# Fitting an antibody to D-aminoacyl-tRNA deacylase

How can an antibody grip a surface covered in flexible, charged side chains? This largely helical site on D-aminoacyl-tRNA deacylase from *Nautilia profundicola* posed that problem. Its many lysines favor water at their tips but have greasy stems, and they share the site with asparagines, a tyrosine and a short nonpolar stretch.

Target sequence: MKAVLQRVKHSSVSVEGKLINEINEGLNVLIGFEKDDNDEKLKKMAKKIVSLRIFGERFEKSVADIKGEILLIPNFTIPAITKKGTRPNFQNSMQPSTAKEFYDKMVKELNNYIPTKAGVFGAEMQVEITNNGPVTIILEV

Starting antibody Fv: VH: QITLKESGPTLVKPTQTLTLTCTFSGFSLTSYGVGVSWIRQPPGKALEWLASIYRSGSVDYNPSLKSRLTVTKDTSKNQVVLTMTNMDPVDTATYYCARTFIFYFDYWGQGTLVTVSS VL: DIQMTQSPSSLSTSVGDRVTITCRASQDIEDFLAWYQQKPGKAPKLLIYDASRLESGVASRFSGSGSGTDFTFTISSLQPEDVATYFCQQSDDFPWTFGQGTKLEIK

Here is the predicted structure of the unmutated complex.
């Protein structure tokens, strides 16, 4: 399971020009599920997202410490294998119907800890990200 | 002010089912980062985490005890209920409920001693 | 399961002394560690979370340090009311586990 975290002052997701969700200060999280992902890895990823200290002048605060928000965006291309050639290989990506179930579980899991808003699984989305820093972290579990 | 209190039987026979209720006040399970956990302490031994329930109603169980444990909540009553099946004398312990904030237990009930004997 | 080992198992020292208790995890737990105080016949009380962060309302003579596998809990100047058993707890992975405790007494 792989996630790309970006620290934001604001982030939003739209579909066909209609605003679906937005957050203020917090994390924009692009999440990709892999074939071998399971509920244990899902919980571990959620814990890492909530706990990662990338806020404050000395990176001493988590999104929980600042009482921030999360915008969780499904992004099946994140697990792509790119080491060979110039065409992404998606053989490691989770099947779409199962990945939707994991995405819904991750939204629920994160909402135990931090206000978490969702994108639209399977939609062509416009994600607006005002990266604050920039600060971008790749997490893998 | 945040308080939790455990209630239920103090004596249980081997093979019986234990039901304990945690009644709490001063916080709600609708708050982000807040959960309720069950922890036990056998006499003279280390604390053992049993389970945690979150605002969504999802529960994390100690894997070694998962087949024997059920935790449910009633958010409107500020109650969490632990059910533990097939009690044995080794399960004799003080049972605590505690508020979980993110990953730590910041407020604890007074505990209730449950003795399992014939 | 992550095993948490405390040292010493018991300690007897004088009022005003510096007290040091250690906790060792069987694997890297980053800073997902808490310290609790438990007085006889009472429930535990959270003192330190995230290895080094002081819980609100806890006296400043208490402190914690460490990361990875080795953690230290310190009382800078022992007070009579600090007679208790002290536990570490990891929250890095399930099941969450506790150290066996360190019993602190005054000479």
């Amino acid at each position: 399971m792989k996630a790309v975290l970006q620290r934001v002052k604001h982030s939003s997701v739209s579909v066909e020009g209609k605003l679906i969700n937005e957050i203020n200060e917090g994390l924009n999280v692009l999440i990709g599920f892999e074939k071998d992902d399971n509920d244990e890895k899902l919980k571990k990823m959620a814990k890492k997202i909530v706990s990662l200290r990338i806020f404050g002048e000395r990176f001493e605060k988590s999104v929980a410490d600042i009482k921030g928000e999360i915008l969780l965006i499904p992004n099946f291309t994140i697990p792509a294998i790119t080491k060979k050639g110039t065409r992404p290989n998606f053989q490691n990506s989770m099947q779409p119907s199962t990945a939707k179930e994991f995405y819904d579980k991750m939204v629920k899991e994160l909402n135990n800890y931090i206000p978490t808003k969702a994108g639209v699984f399977g939609a062509e989305m416009q994600v607006e990200i005002t990266n604050n820093g920039p600060v971008t972290i790749i997490l893998e579990v | 002010q945040i308080t939790l209190k455990e209630s239920g039987p103090t004596l249980v026979k081997p093979t019986q089912t234990l039901t304990l209720t945690c009644t709490f006040s001063g916080f709600s399970l609708t708050s982000y980062g807040v959960g309720v956990s069950w922890i036990r302490q056998p006499p003279g031994k280390a604390l053992e985490w049993l389970a945690s329930i979150y605002r969504s109603g999802s529960v994390d169980y100690n894997p070694s005890l998962k087949s024997r444990l059920t935790v449910t909540k009633d958010t409107s009553k500020n109650q969490v209920v632990l059910t533990m099946t097939n009690m044995d004398p080794v399960d004799t312990a003080t049972y605590y409920c505690a508020r979980t904030f993110i990953f730590y237990f910041d407020y604890w009930g007074q505990g209730t001693l449950v003795t399992v004997s014939s | 399961d992550i095993q948490m080992t405390q040292s010493p198992s018991s300690l007897s020292t004088s009022v005003g002394d510096r007290v040091t208790i250690t906790c060792r995890a069987s694997q890297d737990i980053e800073d997902f560690l808490a310290w609790y105080q438990q007085k006889p016949g009472k429930a535990p009380k959270l003192l330190i979370y995230d290895a080094s962060r002081l819980e609100s309302g806890v006296a400043s003579r208490f402190s914690g340090s460490g990361s990875g596998t080795d953690f230290t809990f310190t009382i800078s100047s022992l007070q009579p009311e600090d007679v208790a058993t002290y536990f570490c707890q990891q929250s890095d992975d399930f099941p969450w586990t506790f150290g066996q405790g360190t019993k602190l007494e005054i000479k």

Every structure and binding outcome here came from computation, not measurement. H: and L: mark the antibody's heavy and light chains, target residues have no prefix, and numbering is sequential along each chain. The baseline means the best design so far, and it changed only where stated.

## Round 1: H:Y32S+L:S91A

In CDR-H1, H:Y32 lay against N111, Y113, I114 and P115, while L:S91 in CDR-L3 made a backbone hydrogen bond to K47. The mutations were predicted to impair binding. Alanine kept that bond, but H:S32 only grazed the target, and neighboring residues lost hydrogen bonds to N112. The ring may have helped seat these loops.

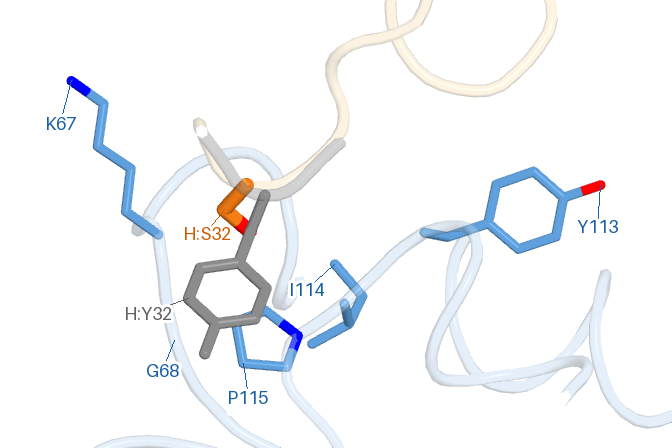
H:Y32S near Y113, I114 and P115, with the old binder overlaid on the new pose, the old side chain gray, the new orange and target residues blue. The close-ups each come from a single predicted structure, whose polar contacts are dashed; the description keeps to bonds found in a majority of the models.

## Round 2: H:Y32P+L:F32Y

The same tyrosine became proline, while L:F32, resting on K47 and S51 from CDR-L1, gained a hydroxyl. The modelled interaction got much weaker. L:Y32 added a hydrogen bond to S51, but proline covered only I114 and P115, and L:D92 lost its salt bridge to K47. Reduced coverage and a constrained backbone were plausible costs.

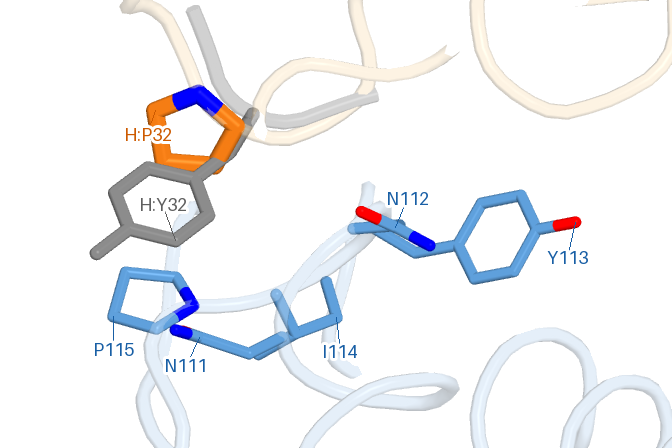
H:Y32P beside the target stretch from N111 to P115.

## Round 3: L:F94Y+L:W96Y

Neither original CDR-L3 ring had a steady target contact. The two tyrosines were expected to help slightly, and both entered the baseline. L:Y94 settled against K43, L:Y96 brushed K47, and the L:D92 salt bridge moved from K47 to K44. Engaging more lysines may have outweighed a lost hydrogen bond between H:S58 and N112.

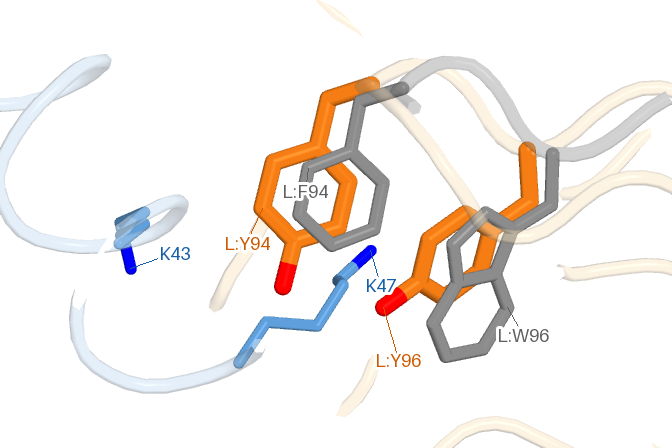
L:F94Y+L:W96Y with K43 and K47.

## Round 4: L:F32D+L:D92Y

This pair exchanged the places of a ring and an acid. L:F32 had touched K47 and S51, while L:D92 paired with K44 and made a backbone hydrogen bond to K47. The variant was expected to be a slightly weaker binder. L:D32 formed a salt bridge to K47 and L:Y92 leaned on K44, apparently not quite repaying the losses.

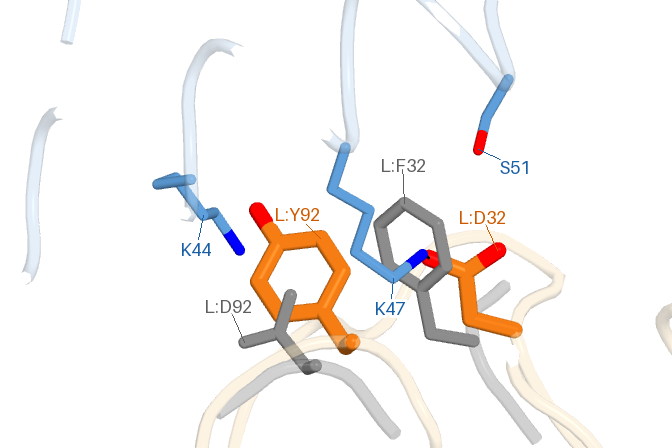
L:F32D+L:D92Y among K44, K47 and S51.

## Round 5: H:I102W+H:F103L

Both original CDR-H3 residues pressed against Y113, and H:F103 also met K47. Replacing them was predicted to impair binding severely. Neither new side chain could be placed reliably, so contacts offered no explanation. Crowding by tryptophan and loss of the phenyl ring were both possibilities.

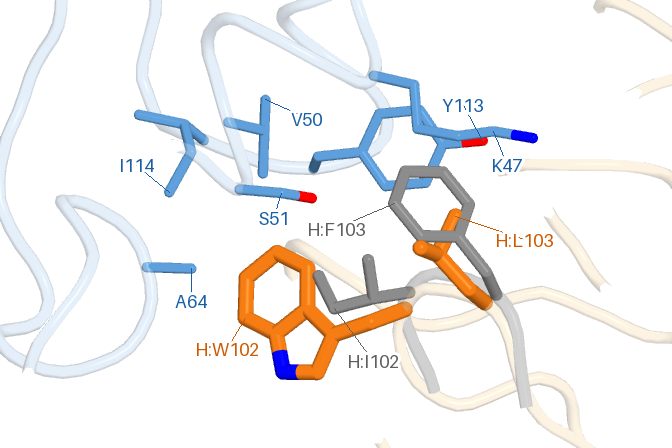
H:I102W+H:F103L with target residues including K47, A64 and Y113.

## Round 6: L:E30Y+L:Y94H

L:E30 had formed a salt bridge with K48, and L:Y94 had rested on K43. Predicted binding stayed about level. Both replacements merely skimmed their lysines, but H:S58 regained its bond to N112 and L:D50 nestled against R53, perhaps compensating.

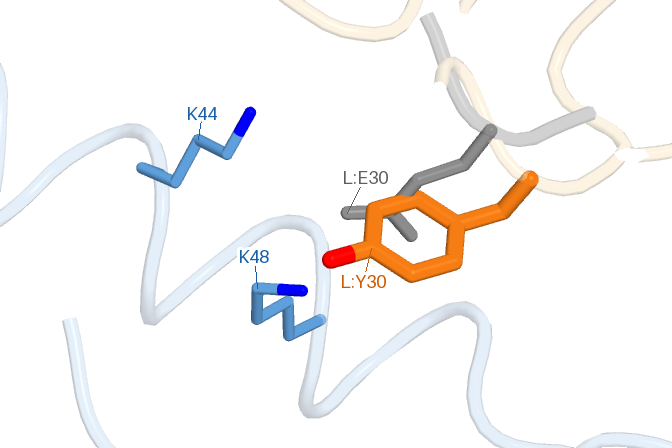
L:E30Y near K44 and K48.

## Round 7: H:F103Q+L:D50W

H:F103 had contacted K47 and Y113, while L:D50 in CDR-L2 paired with R53. These mutations were expected to hurt. Glutamine hydrogen-bonded to S51, and tryptophan covered S51 and R53. Those contacts probably could not replace both the central nonpolar packing and a salt bridge.

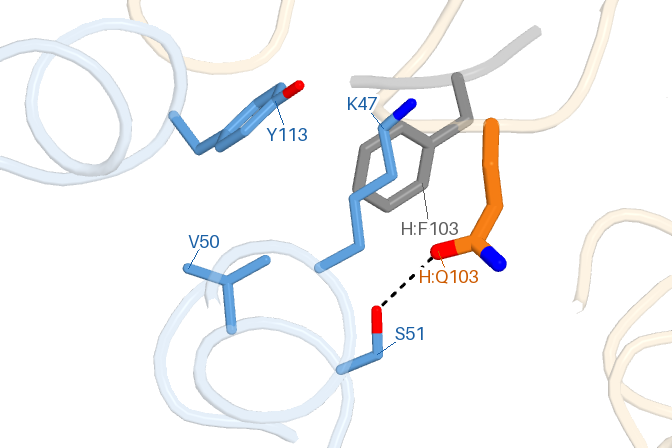
H:F103Q amid K47, V50, S51 and Y113.

## Round 8: H:S31T+H:Y32S

H:S31 had no steady partner, whereas H:Y32 covered N111 and Y113 through P115. The modelled interaction got weaker. Threonine found no partner either, and H:S32 hydrogen-bonded to N111 and touched I114 and P115 but missed Y113. H:R55 also lost its bond to the N111 backbone, so the new polar contacts may have brought little net gain.

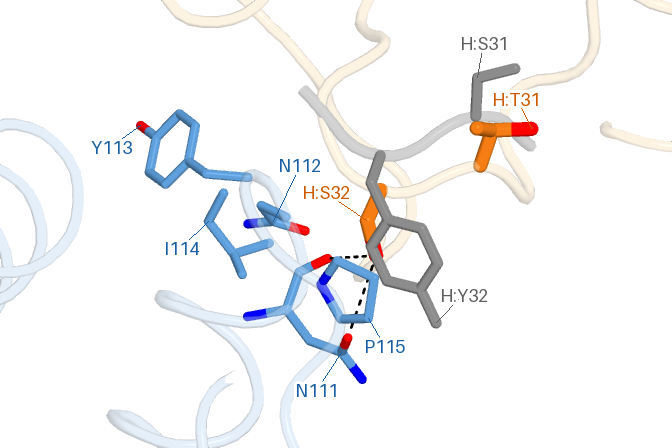
H:S31T+H:Y32S alongside N111 through P115.

## Round 9: H:F103Q+L:S91R

Both original residues engaged K47, H:F103 through packing and L:S91 through a backbone hydrogen bond. This variant was expected to be a far weaker binder. Glutamine still touched K47 and hydrogen-bonded to Y113, while arginine bonded to S51 but sat near the positive R53. Repulsion plausibly compounded the loss of packing by H:I102 on Y113 and L:F32 on K47.

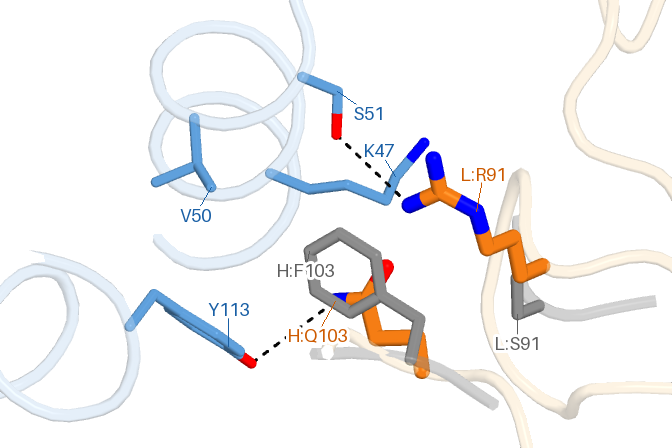
H:F103Q+L:S91R with K47, V50, S51 and Y113.

## Round 10: H:I102L+L:F32Y

H:I102 had touched Y113, and L:F32 had lain on K47 and S51. The pair was predicted to improve binding and joined the baseline. Leucine reached A64 as well as Y113, and tyrosine preserved the old ring's contacts. Leucine's different branching may have fitted better, though neither mutation was tested alone. The result also cast suspicion on proline in round 2.

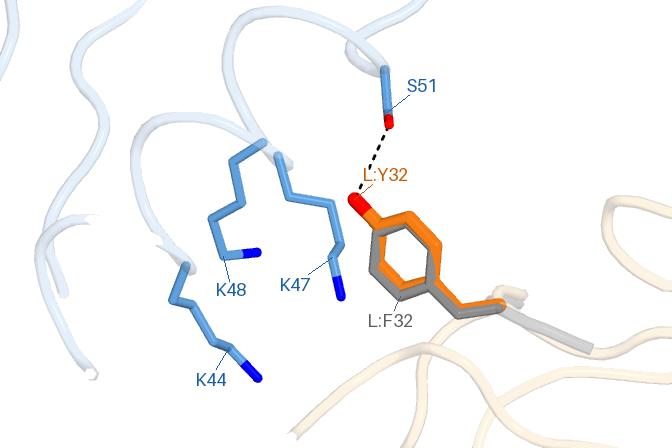
L:F32Y beside K44, K47, K48 and S51.

## Round 11: H:Y32W+L:D93R

H:Y32 occupied its patch around I114, and L:D93 sat near the similarly charged E40. The modelled interaction hardly changed. Tryptophan kept the packing and hydrogen-bonded to N111, while arginine found no steady partner. H:R55 lost its own N111 bond, suggesting that gains and losses cancelled.

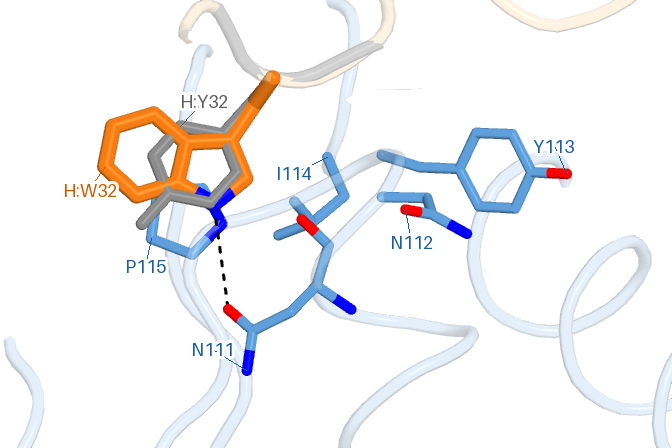
H:Y32W against N111 through P115.

## Round 12: H:S31T+L:S52F

H:S31 had only brushed N112, and L:S52 had no lasting contact. The mutations were expected neither to help nor to hurt. Threonine stayed unengaged, while phenylalanine packed against the target's R53 as L:R53 stopped doing so, probably an even trade.

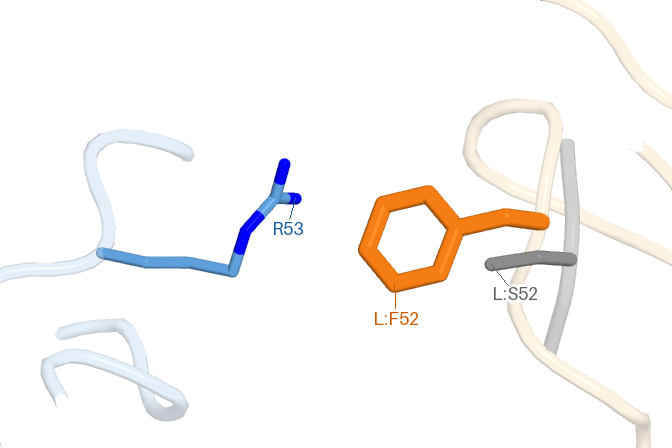
L:S52F next to the target's R53.

## Round 13: H:Y32F+H:V34I

This round removed the hydroxyl from the ring covering I114 and P115 and enlarged H:V34, which grazed N112. Predicted binding was essentially unchanged. Both replacements kept their predecessors' contacts, suggesting that the hydroxyl was dispensable.

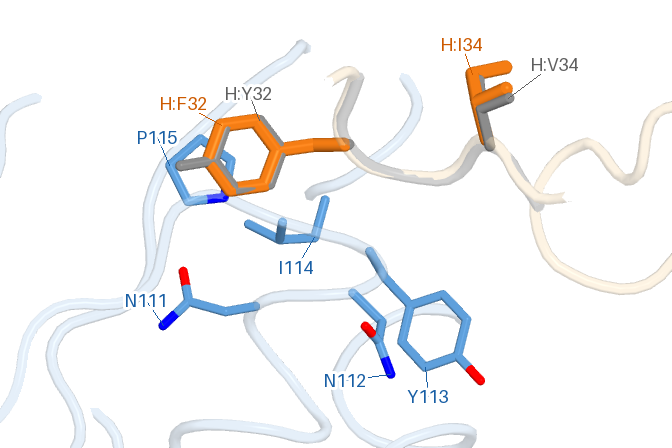
H:Y32F+H:V34I near N111 through P115.

## Round 14: H:Y32F+H:D60A

The same ring mutation came with a change at H:D60 in CDR-H2, which paired with K43 despite lying near E109. The modelled interaction got weaker. Phenylalanine again kept its packing, but alanine lost touch with the target. Given round 13, the missing salt bridge was the likelier cause.

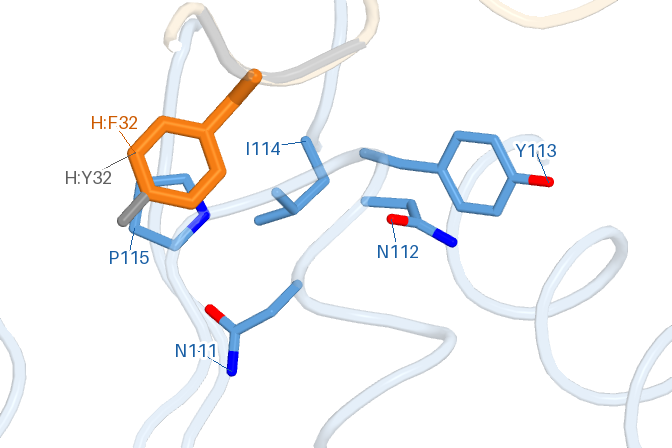
H:Y32F with N111, N112, Y113, I114 and P115.

## Round 15: H:R55L+L:R53Y

H:R55 had hydrogen-bonded to the N111 backbone and touched N112. L:R53 had bonded to the E60 backbone and paired with D65, although close to the target's R53. Replacing both was predicted to impair binding. Leucine retained only N112, tyrosine only R53, and L:D31 lost its salt bridge to R53. The lost polar links apparently outweighed any relief from repulsion.

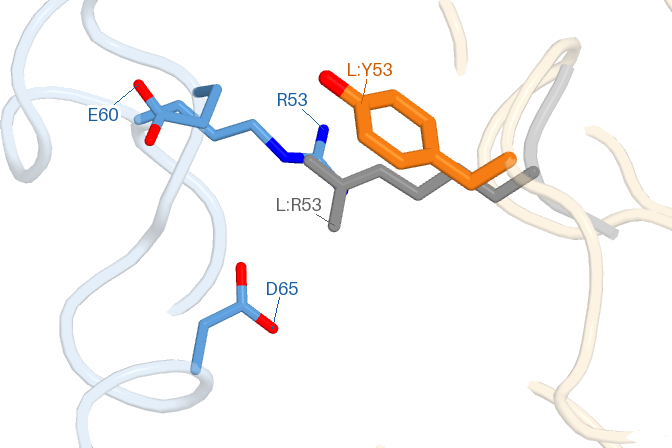
L:R53Y with the target's R53, E60 and D65.

## Round 16: L:R53W+L:D93K

Each original residue sat near a like charge, L:R53 by R53 and L:D93 by E40. The variant was expected to bind about as well as the baseline. Tryptophan lay against R53 and E60, and lysine paired with E40. These gains may have balanced the lost polar links to E60, D65 and R53.

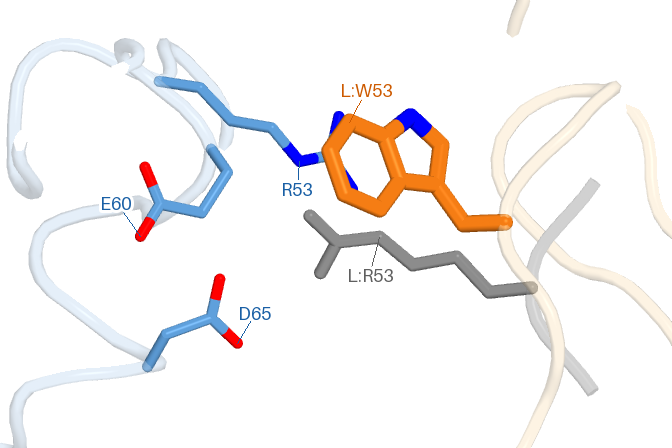
L:R53W beside the target's R53, E60 and D65.

## Round 17: H:Y32S+L:S91A

The first pair returned on the updated baseline, where H:Y32 still covered its patch and L:S91 still bonded to K47. This time predicted binding held about steady. Alanine kept the backbone bond, and H:S32 shifted to K67 and G68. Bonds to N112 again disappeared, but H:R55 moved onto Y113 and I114, possibly standing in for the ring.

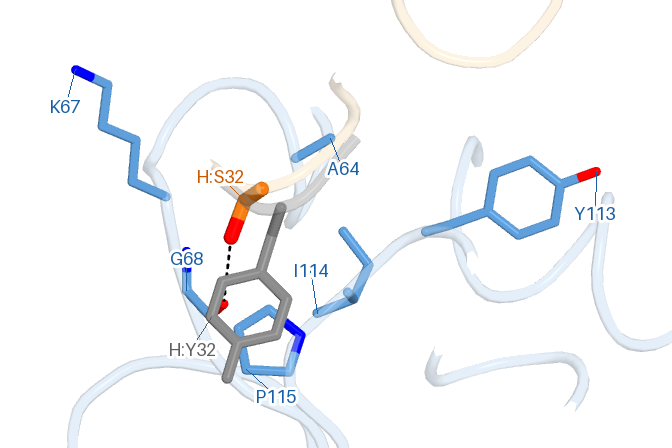
H:Y32S near K67, G68 and Y113 through P115, with the old binder overlaid on the new pose.

## Round 18: H:F101Y+L:S91A

H:F101 in CDR-H3 had no steady contact, and L:S91 had its backbone bond to K47. The variant was expected to be a stronger binder and became the baseline. Tyrosine just reached A64, alanine preserved the bond, and L:D50 gained packing against R53, while L:R53 lost its salt bridge to D65. These small shifts did not clearly explain the gain.

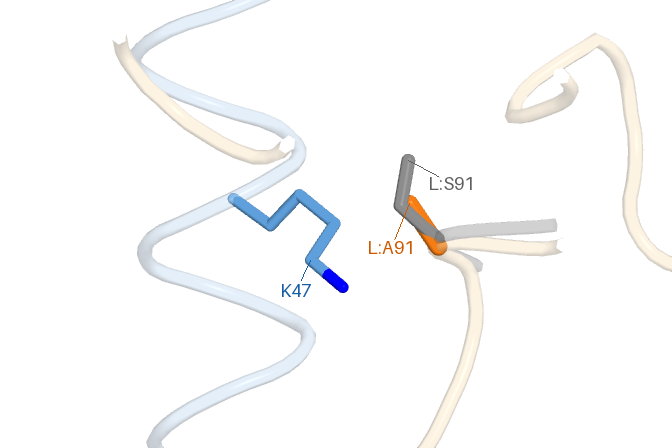
L:S91A next to the target's K47.

## What the predictions favored

The best design carried H:F101Y+H:I102L+L:F32Y+L:S91A+L:F94Y+L:W96Y and was expected to be a far stronger binder than the start.

Final sequence: VH: QITLKESGPTLVKPTQTLTLTCTFSGFSLTSYGVGVSWIRQPPGKALEWLASIYRSGSVDYNPSLKSRLTVTKDTSKNQVVLTMTNMDPVDTATYYCARTYLFYFDYWGQGTLVTVSS VL: DIQMTQSPSSLSTSVGDRVTITCRASQDIEDYLAWYQQKPGKAPKLLIYDASRLESGVASRFSGSGSGTDFTFTISSLQPEDVATYFCQQADDYPYTFGQGTKLEIK

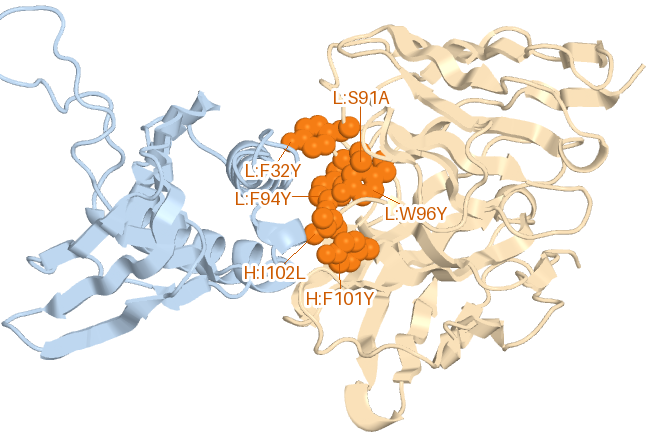
The final complex, with the target pale blue, the binder pale orange and side chains that differ from the start as orange spheres.

The predictions favored a nonpolar center, with H:L102 against A64 and Y113, H:F103 against K47 and Y113, and L:Y32 against K47 and S51. Acids surrounded it: H:D60 for K43, L:E30 and L:D92 for K44, L:E30 also for K48, and L:D31 and L:D50 for R53. L:Y94 added packing on K43, while H:G33, H:R55 and H:S56 hydrogen-bonded along N111 to Y113. An aromatic ring at H:32 was the most dependable cover for I114 and P115, and a small side chain suited L:91.

Because mutations came in pairs, individual effects remained inferences. With that caution, the predictions argued against proline at H:32, glutamine at H:103, arginine at L:91, the H:I102W+H:F103L pair, and removing H:D60 or both H:R55 and L:R53. They favored modest changes of shape and added tyrosine hydroxyls that left the central packing intact.